User: The target is a FeoA domain protein from Methanocella.

Target sequence: MSGKLDRTVNVGKYKGGEAQVRTILGSQGLDAKTIVLKTHDQHNESWDIVLANGKKVQLLASKKNPSVTIKEV

Starting nanobody, numbered sequentially along the chain: DVQLVESGGGSVQAGGSLRLSCAASGKTFGIEVMGWFRQAPGKEREGVAAGLTSDGDTYYADSVKGRFTVSLDNAENTVYLQMNSLKPEDTALYYCAALKDLGGSSSGGSYWTYWGQGTQVTVSS

In silico complex, binder last:
């Protein structure tokens, strides 16, 4: 089930790292209080995020995909 | 320890353009992200655009993509928002924000969020 914060964001090239993730989130109005890289492999990453307002989202990204996915948890 | 001051807001007809500026001063070393948010009356604050100081990469909300351009001047610690093809729904108080000294670990918390006072943009039809 999609949540209110669910979206796909075209970022062109996902390079990884906290700075890029926070910048992507900022462009979407999502102010991250905490960010944790939960899983990763050669190309894919998942990030667990607690927003400043207490809501939780997951960011799913791939270095082979120009888009990242944000999902409410 | 960082002060952000926005400028460039005003009133414009639909279809018009405005350029916002936001200058950072104070302890500006280590600013890694600068961006723009907006809030219309009765609505939640929303993200508009943001840029990464290290390589200049920029990201946009879907509602402004293709019309707005964010750019950064690292030498002047200034972020700009060029707003073209303005619509009445772009009417809002626009805020500059910055993140400084992001935590280096994946378990790190949000470090600092600095905010300006906002500059009003009003687009009439």
């Amino acid at each position: 089930m999609s949540g209110k914060l669910d979206r796909t964001v075209n970022v062109g090239k996902y390079k990884g790292g906290e700075a890029q993730v926070r910048t992507i989130l900022g462009s979407q109005g999502l102010d991250a209080k905490t960010i944790v890289l939960k899983t990763h492999d050669q190309h894919n990453e998942s990030w667990d995020i607690v927003l400043a307002n207490g809501k939780k989202v997951q960011l799913l990204a791939s270095k082979k995909n120009p888009s990242v996915t944000i999902k409410e948890v | 320890d960082v002060q952000l001051v926005e400028s460039g807001g005003g009133s414009v007809q639909a279809g018009g353009s405005l350029r916002l500026s936001c200058a950072a001063s104070g302890k500006t070393f280590g600013i890694e992200v600068m961006g723009w948010f907006r809030q219309a009356p009765g609505k939640e604050r929303e993200g508009v655009a943001a840029g990464l100081t290290s390589d200049g990469d920029t990201y946009y909300a879907d509602s402004v993509k293709g019309r707005f351009t964010v750019s950064l001047d690292n030498a002047e610690n200034t972020v700009y928002l060029q707003m073209n093809s303005l619509k009445p729904e772009d009417t809002a108080l626009y805020y500059c924000a910055a993140l400084k000294d992001l935590g280096g670990s994946s378990s790190g918390g949000s470090y600092w969020t600095y905010w300006g006072q906002g500059t009003q943009v009003t687009v009439s039809s």

Advisor: All structures and binding outcomes here are computed predictions, not laboratory measurements.

User: The binder's Leu99 rests against target Arg22, and its Gly104 grazes target Glu18. Predict the consequence for target engagement of isoleucine in place of Leu99 with serine in place of Gly104.

Advisor: Probably stronger engagement, so this variant becomes the reference. Ile99 still meets Arg22, while Ser104 makes no lasting contact. The gain may be indirect: binder Ser110 now hydrogen-bonds to target Asp31, and binder Tyr111 settles against Arg22. Neither swap can be credited alone.

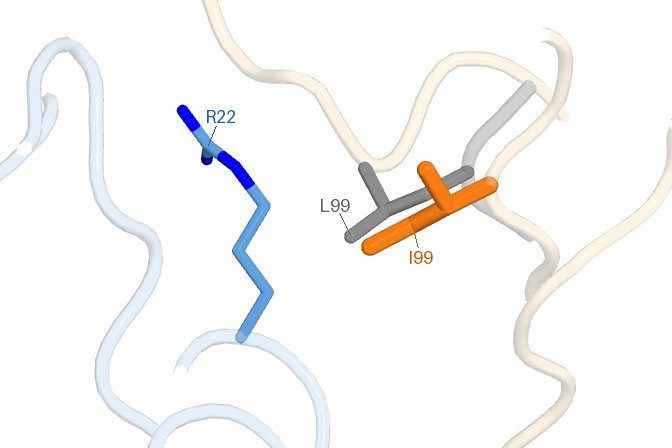
Isoleucine in place of Leu99 beside target Arg22, with the old side chain gray, the new one orange and the target blue. The close-ups each come from a single predicted structure, whose polar contacts are dashed; the description keeps to bonds found in a majority of the models.

User: Binder Asp101 has no steady target contact. Would tyrosine in its place make the binder better?

Advisor: Probably not; it looks worse. Tyrosine finds no steady partner either, so the contacts do not explain the loss.

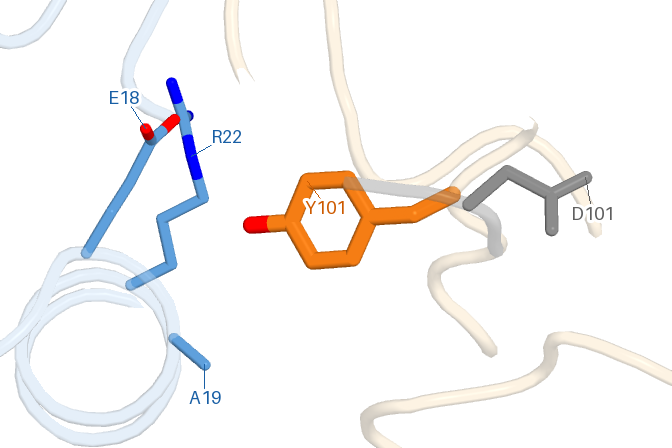
Tyrosine in place of Asp101, with target Glu18, Ala19 and Arg22.

User: Binder Ala50 sits against target Ser27. How does a variant with glycine in its place fare against the reference?

Advisor: It is predicted to fare far worse, with no reliable bound arrangement. Glycine removes a methyl group and loosens the backbone, either of which could spoil a close fit.

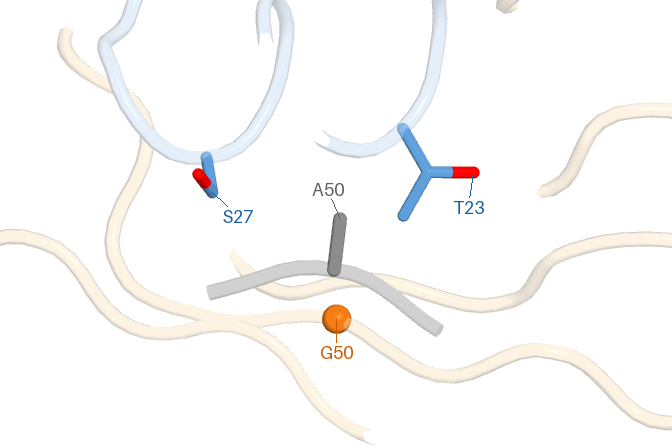
Glycine in place of Ala50, with target Thr23 and Ser27.

User: Binder Ser110 hydrogen-bonds to target Asp31. Is the interaction likely to be reinforced by lysine in its place?

Advisor: No, likely undermined. Lysine forms no salt bridge with Asp31, and its backbone bonds to target Arg22 instead. A short hydroxyl side chain may simply sit better beside that carboxylate.

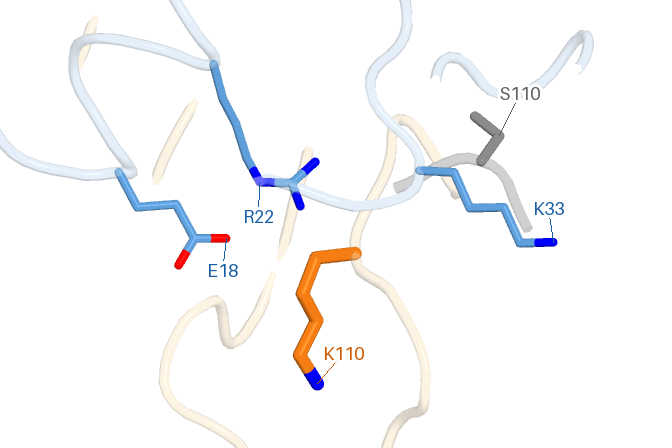
Lysine in place of Ser110, with target Glu18, Arg22 and Lys33, the old binder overlaid on the new pose.

User: Binder Phe29 and Asp101 both lack steady target contacts. What does serine in place of Phe29, with tyrosine in place of Asp101, do to affinity?

Advisor: It sharply reduces predicted affinity, and no convincing complex emerges. Tyr101 alone costs less, so Phe29 may matter indirectly, perhaps by supporting the CDR1 loop.

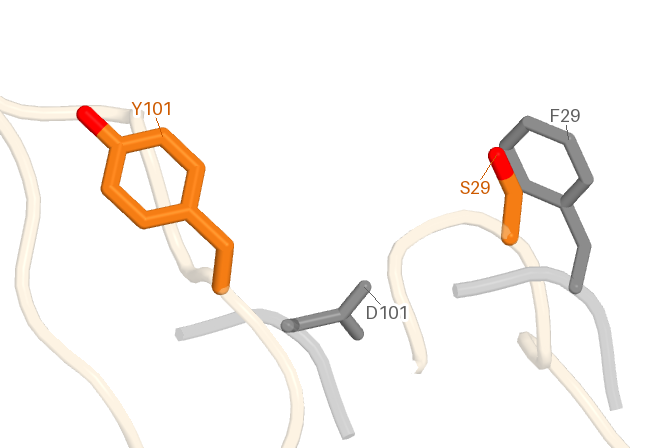
Serine in place of Phe29 and tyrosine in place of Asp101, with no target residue close enough to draw.

User: Binder Tyr59 lies against target Val11, Thr23 and Ile24 and hydrogen-bonds to Gln20. Would tryptophan in its place give a stronger or a weaker candidate?

Advisor: Much weaker, the prediction suggests. The binder has no dependable placement. The larger ring lacks tyrosine's hydroxyl and may crowd the target helix.

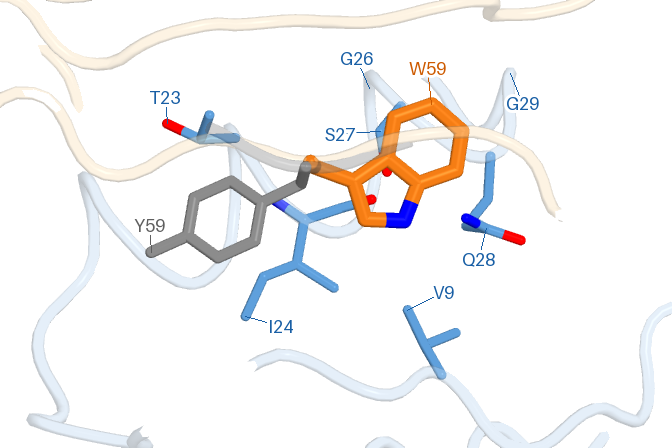
Tryptophan in place of Tyr59, overlaid on the reference pose, with target residues including Thr23, Ile24 and Ser27.

User: Binder Leu102 touches target Ala19 and Arg22. Predict the consequence of tyrosine in its place.

Advisor: Probably far weaker engagement. The docking becomes uncertain, perhaps because a long, rigid aromatic side chain cannot fit where leucine does.

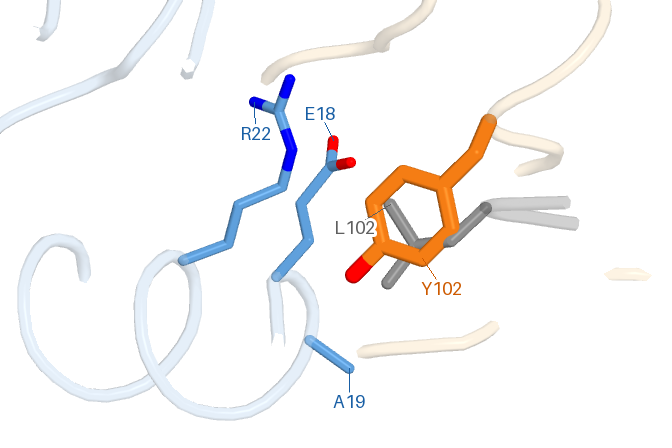
Tyrosine in place of Leu102, with target Glu18, Ala19 and Arg22.

User: Binder Tyr59 contacts target Val11, Gln20, Thr23 and Ile24, while binder Gly108 has no steady partner. Would isoleucine in place of Tyr59 and glutamate in place of Gly108 make the binder better?

Advisor: Probably not; it looks far worse, without a trustworthy binding mode. Losing tyrosine's ring and hydrogen bond is a plausible cause, though the glutamate may contribute.

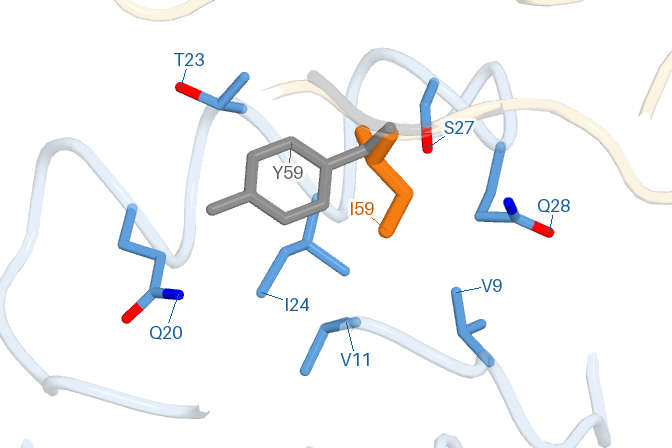
Isoleucine in place of Tyr59, overlaid on the reference pose, with target residues including Val11, Gln20 and Ile24.

User: Binder Ile99 and Tyr111 both lean on target Arg22. How does leucine in place of Ile99, with serine in place of Tyr111, fare?

Advisor: It is predicted to fare worse. Leu99 only brushes Arg22, while Ser111 hydrogen-bonds to target Arg22, Asp31 and the backbone of Ala32. These polar bonds apparently do not repay the lost packing, though the swaps are not separated.

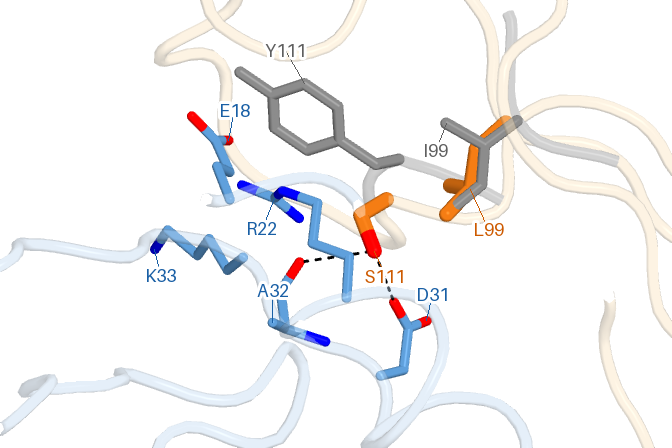
Serine in place of Tyr111 and leucine in place of Ile99, with target residues including Arg22, Asp31 and Ala32.

User: Binder Asp55 forms a salt bridge with target Lys15, and binder Tyr111 meets target Arg22. Is the interaction likely to be reinforced by leucine in place of Asp55 and tryptophan in place of Tyr111?

Advisor: No, likely undermined severely, leaving no well-defined complex. Leucine cannot pair with lysine's charge, which may account for part of the loss.

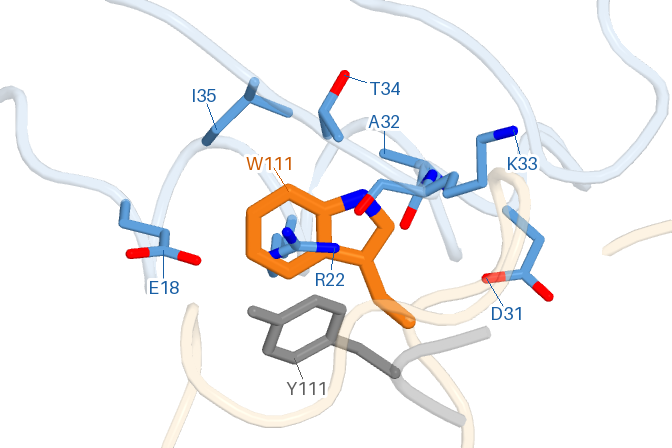
Tryptophan in place of Tyr111, overlaid on the reference pose, with target residues including Arg22, Asp31 and Lys33.

User: Binder Tyr59 contacts target Val11, Gln20, Thr23 and Ile24, and binder Ile99 touches target Arg22. What does aspartate in place of Tyr59, with tyrosine in place of Ile99, do to affinity?

Advisor: It greatly reduces expected affinity, and the binder's position is unresolved. Aspartate would bring charge to a largely nonpolar patch, and Tyr99 might crowd Arg22; either could be responsible.

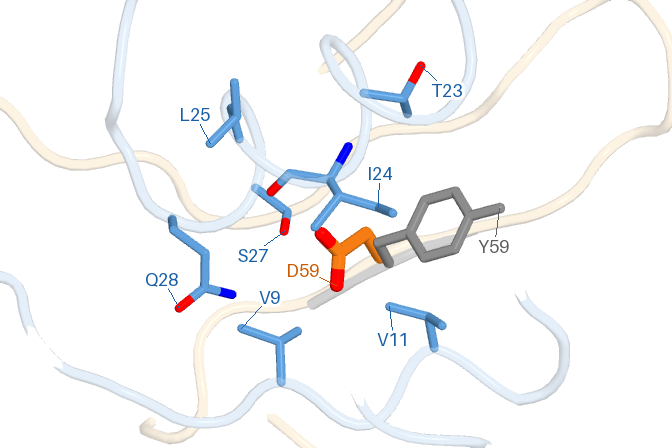
Aspartate in place of Tyr59, overlaid on the reference pose, with target residues including Val11, Thr23 and Ile24.

User: Binder Tyr111 rests on target Arg22. Would tryptophan in its place, by itself, give a stronger or a weaker candidate?

Advisor: Weaker, by prediction. Trp111 contacts target Arg22 and Lys33, but binder Ile99 loses its hold on Arg22, perhaps displaced by the bigger ring. The steeper drop when Leu55 accompanies this swap suggests that Asp55 matters too.

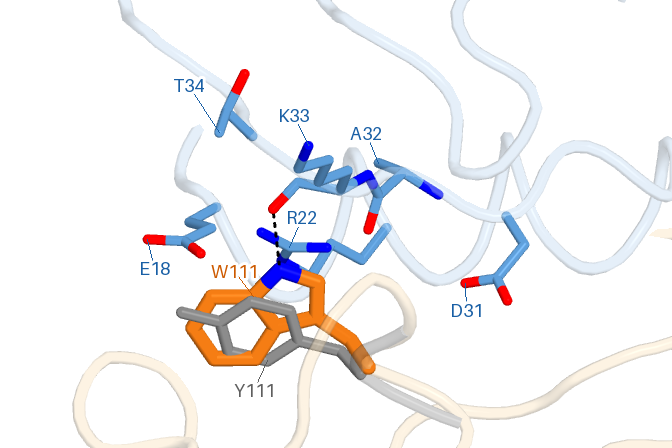
Tryptophan in place of Tyr111, with target residues including Arg22 and Lys33.

User: Binder Gly109 skims target Ala32 and Lys33, and binder Tyr59 meets target Val11, Gln20, Thr23 and Ile24. Predict the consequence of tryptophan in place of Tyr59 with threonine in place of Gly109.

Advisor: Probably much weaker engagement, with no credible docking. Trp59 alone does similar damage, so Thr109 offers no apparent rescue.

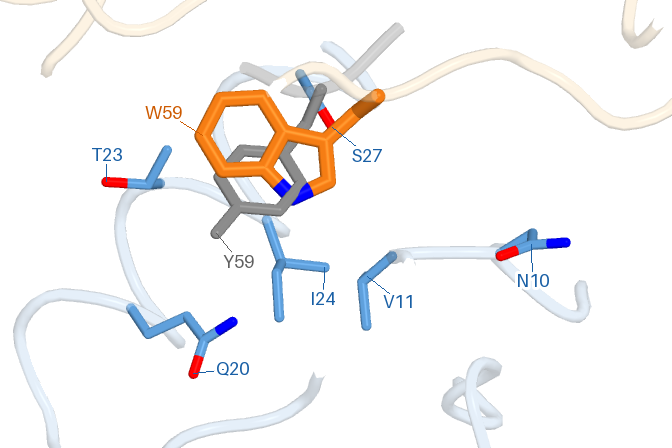
Tryptophan in place of Tyr59, with target residues including Val11, Gln20, Thr23 and Ile24.

User: Binder Leu52 touches target Ala19 and Gln20, and binder Ser110 bonds to target Asp31. Would isoleucine in place of Leu52 and arginine in place of Ser110 make the binder better?

Advisor: Probably not; it looks far worse, and no clear bound arrangement appears. Like lysine, arginine may be too long for position 110, but this pair cannot assign the blame.

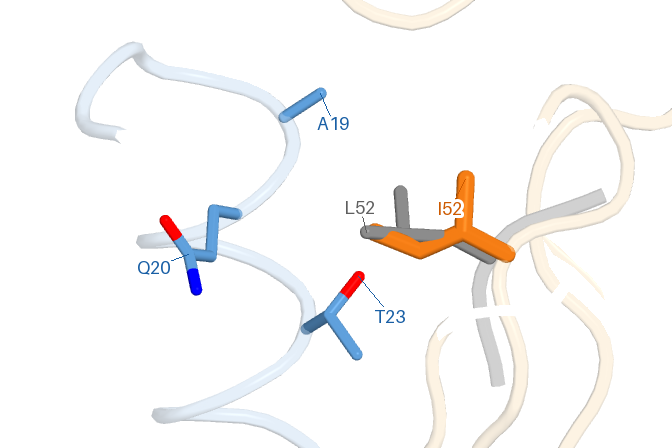
Isoleucine in place of Leu52, with target Ala19, Gln20 and Thr23.

User: Binder Val33 presses on target Thr23. How does alanine in its place fare?

Advisor: It is predicted to fare far better and becomes the reference. Ala33 keeps the Thr23 contact. Binder Glu32 now touches target Ala19 and forms a salt bridge with Arg22, while binder Tyr111 gains a backbone-to-backbone hydrogen bond with target Ala32. Binder Leu102 lets go of target Ala19, and binder Trp112 of target Asp31. The smaller side chain plausibly lets the helix settle closer to CDR1.

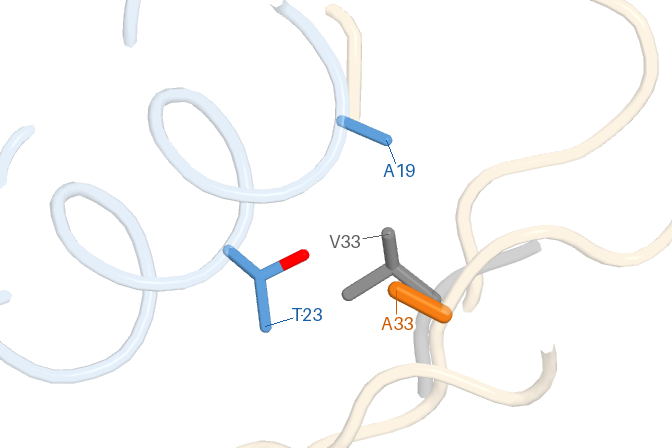
Alanine in place of Val33, with target Ala19 and Thr23.

User: Binder Leu52 now covers target Ala19, Gln20 and Thr23, and binder Ile99 meets target Arg22. Is the interaction likely to be reinforced by lysine in place of Leu52 and proline in place of Ile99?

Advisor: No, likely undermined. Lys52 keeps leucine's partners, but Pro99 has no steady contact. Binder Glu32 loses target Ala19 and Arg22, and binder Lys65 loses its bond to the backbone of target Asn10, although binder Tyr111 gains a backbone bond to target Asp31. Proline may reshape CDR3, but the lysine could also contribute.

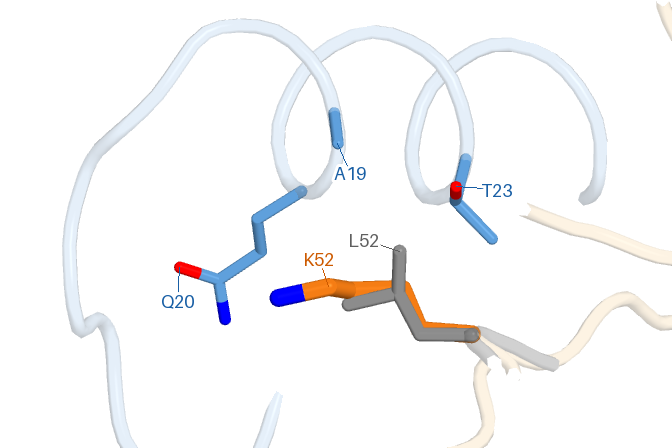
Lysine in place of Leu52, with target Ala19, Gln20 and Thr23.

User: Binder Asp57 forms a salt bridge with target Lys15, while binder Asp101 has no steady partner. What does threonine in place of Asp57, with lysine in place of Asp101, do to affinity?

Advisor: It reduces modelled affinity steeply, leaving the complex ill defined. The pair removes a salt bridge and makes the binder more positive, which probably suits a site bearing Lys15 and Arg22 poorly.

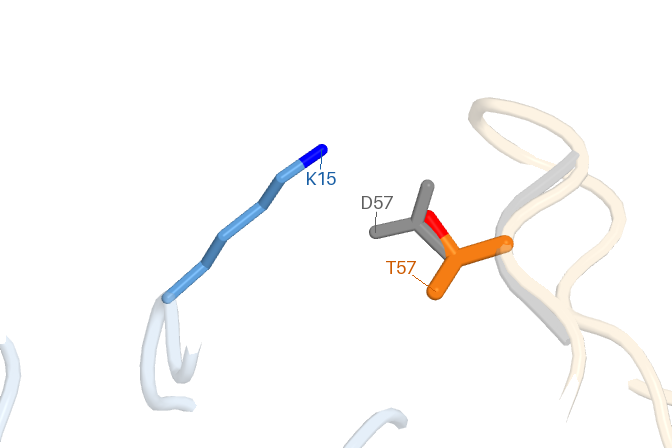
Threonine in place of Asp57, with target Lys15.

User: Binder Leu52 contacts target Ala19, Gln20 and Thr23, and binder Ile99 contacts target Arg22. Would threonine in place of Leu52 with aspartate in place of Ile99 give a stronger or a weaker candidate?

Advisor: Far weaker, according to the prediction, with no settled placement. Both swaps give up hydrophobic surface, which any attraction between aspartate and Arg22 apparently cannot replace.

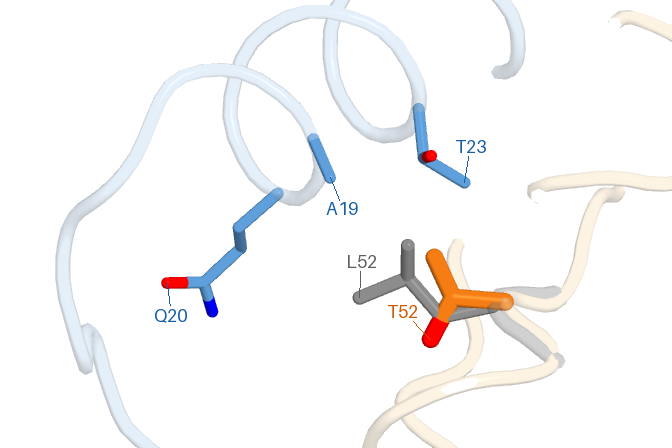
Threonine in place of Leu52, overlaid on the reference pose, with target Ala19, Gln20 and Thr23.

User: With binder Leu52 on that same patch, predict the consequence of isoleucine alone in its place.

Advisor: Probably no change in engagement, so the reference stays. Ile52 keeps target Gln20 and Thr23 but loses Ala19, while binder Arg45 gains a salt bridge with target Asp31. A similar hydrophobic residue seems tolerated. That casts suspicion on Arg110 in the earlier pair, although that variant still has Val33.

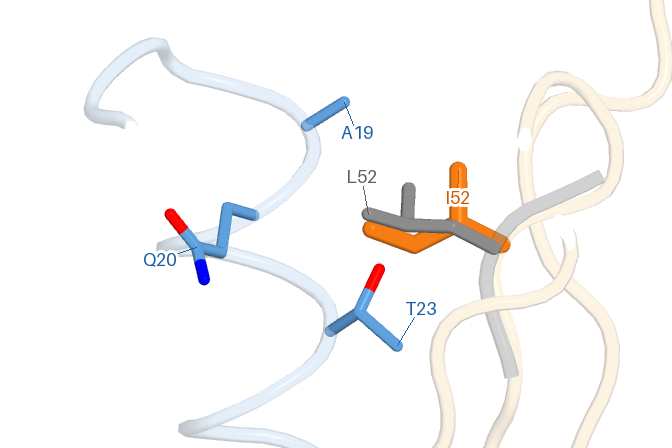
Isoleucine in place of Leu52, with target Ala19, Gln20 and Thr23.

User: Which design is best overall?

Advisor: The one with alanine in place of Val33, isoleucine in place of Leu99 and serine in place of Gly104. It is predicted to be far better than the start, with a confidently modelled interface.

Its sequence: DVQLVESGGGSVQAGGSLRLSCAASGKTFGIEAMGWFRQAPGKEREGVAAGLTSDGDTYYADSVKGRFTVSLDNAENTVYLQMNSLKPEDTALYYCAAIKDLGSSSSGGSYWTYWGQGTQVTVSS

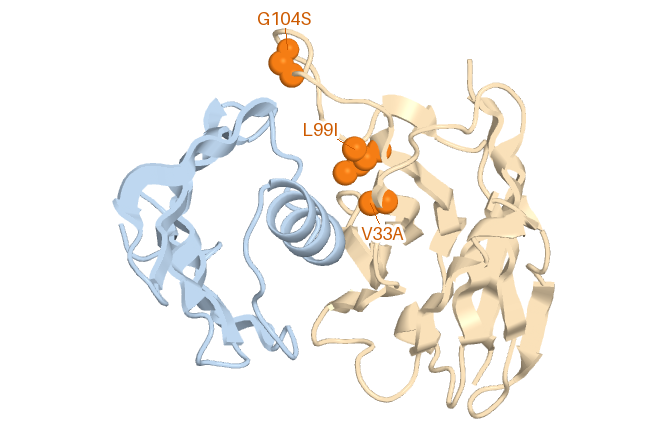
The final complex, with the target pale blue, the binder pale orange and the side chains that differ from the start as orange spheres.

User: What does this target want from a binder?

Advisor: The predictions favor a close fit along the target helix from Ala19 to Gln28. On the binder, that means alanine at 33 and 50, leucine or isoleucine at 52, and tyrosine at 59 for both packing and a hydrogen bond.

They also favor acids facing the target's positive charges: binder Asp55 and Asp57 at Lys15, and binder Glu32 at Arg22. Binder Ile99 and Tyr111 supply packing around that arginine, Tyr111 also lies along target residues 32 to 35, and binder Ser110 offers a small hydroxyl to target Asp31.

They disfavor glycine at binder position 50, tryptophan at 59 or 111, tyrosine at 101 or 102, and lysine at 110. On the less direct evidence of paired swaps, they also argue against removing the binder's Phe29, the acids at 55 and 57, or the hydrophobic packing at 52 and 99.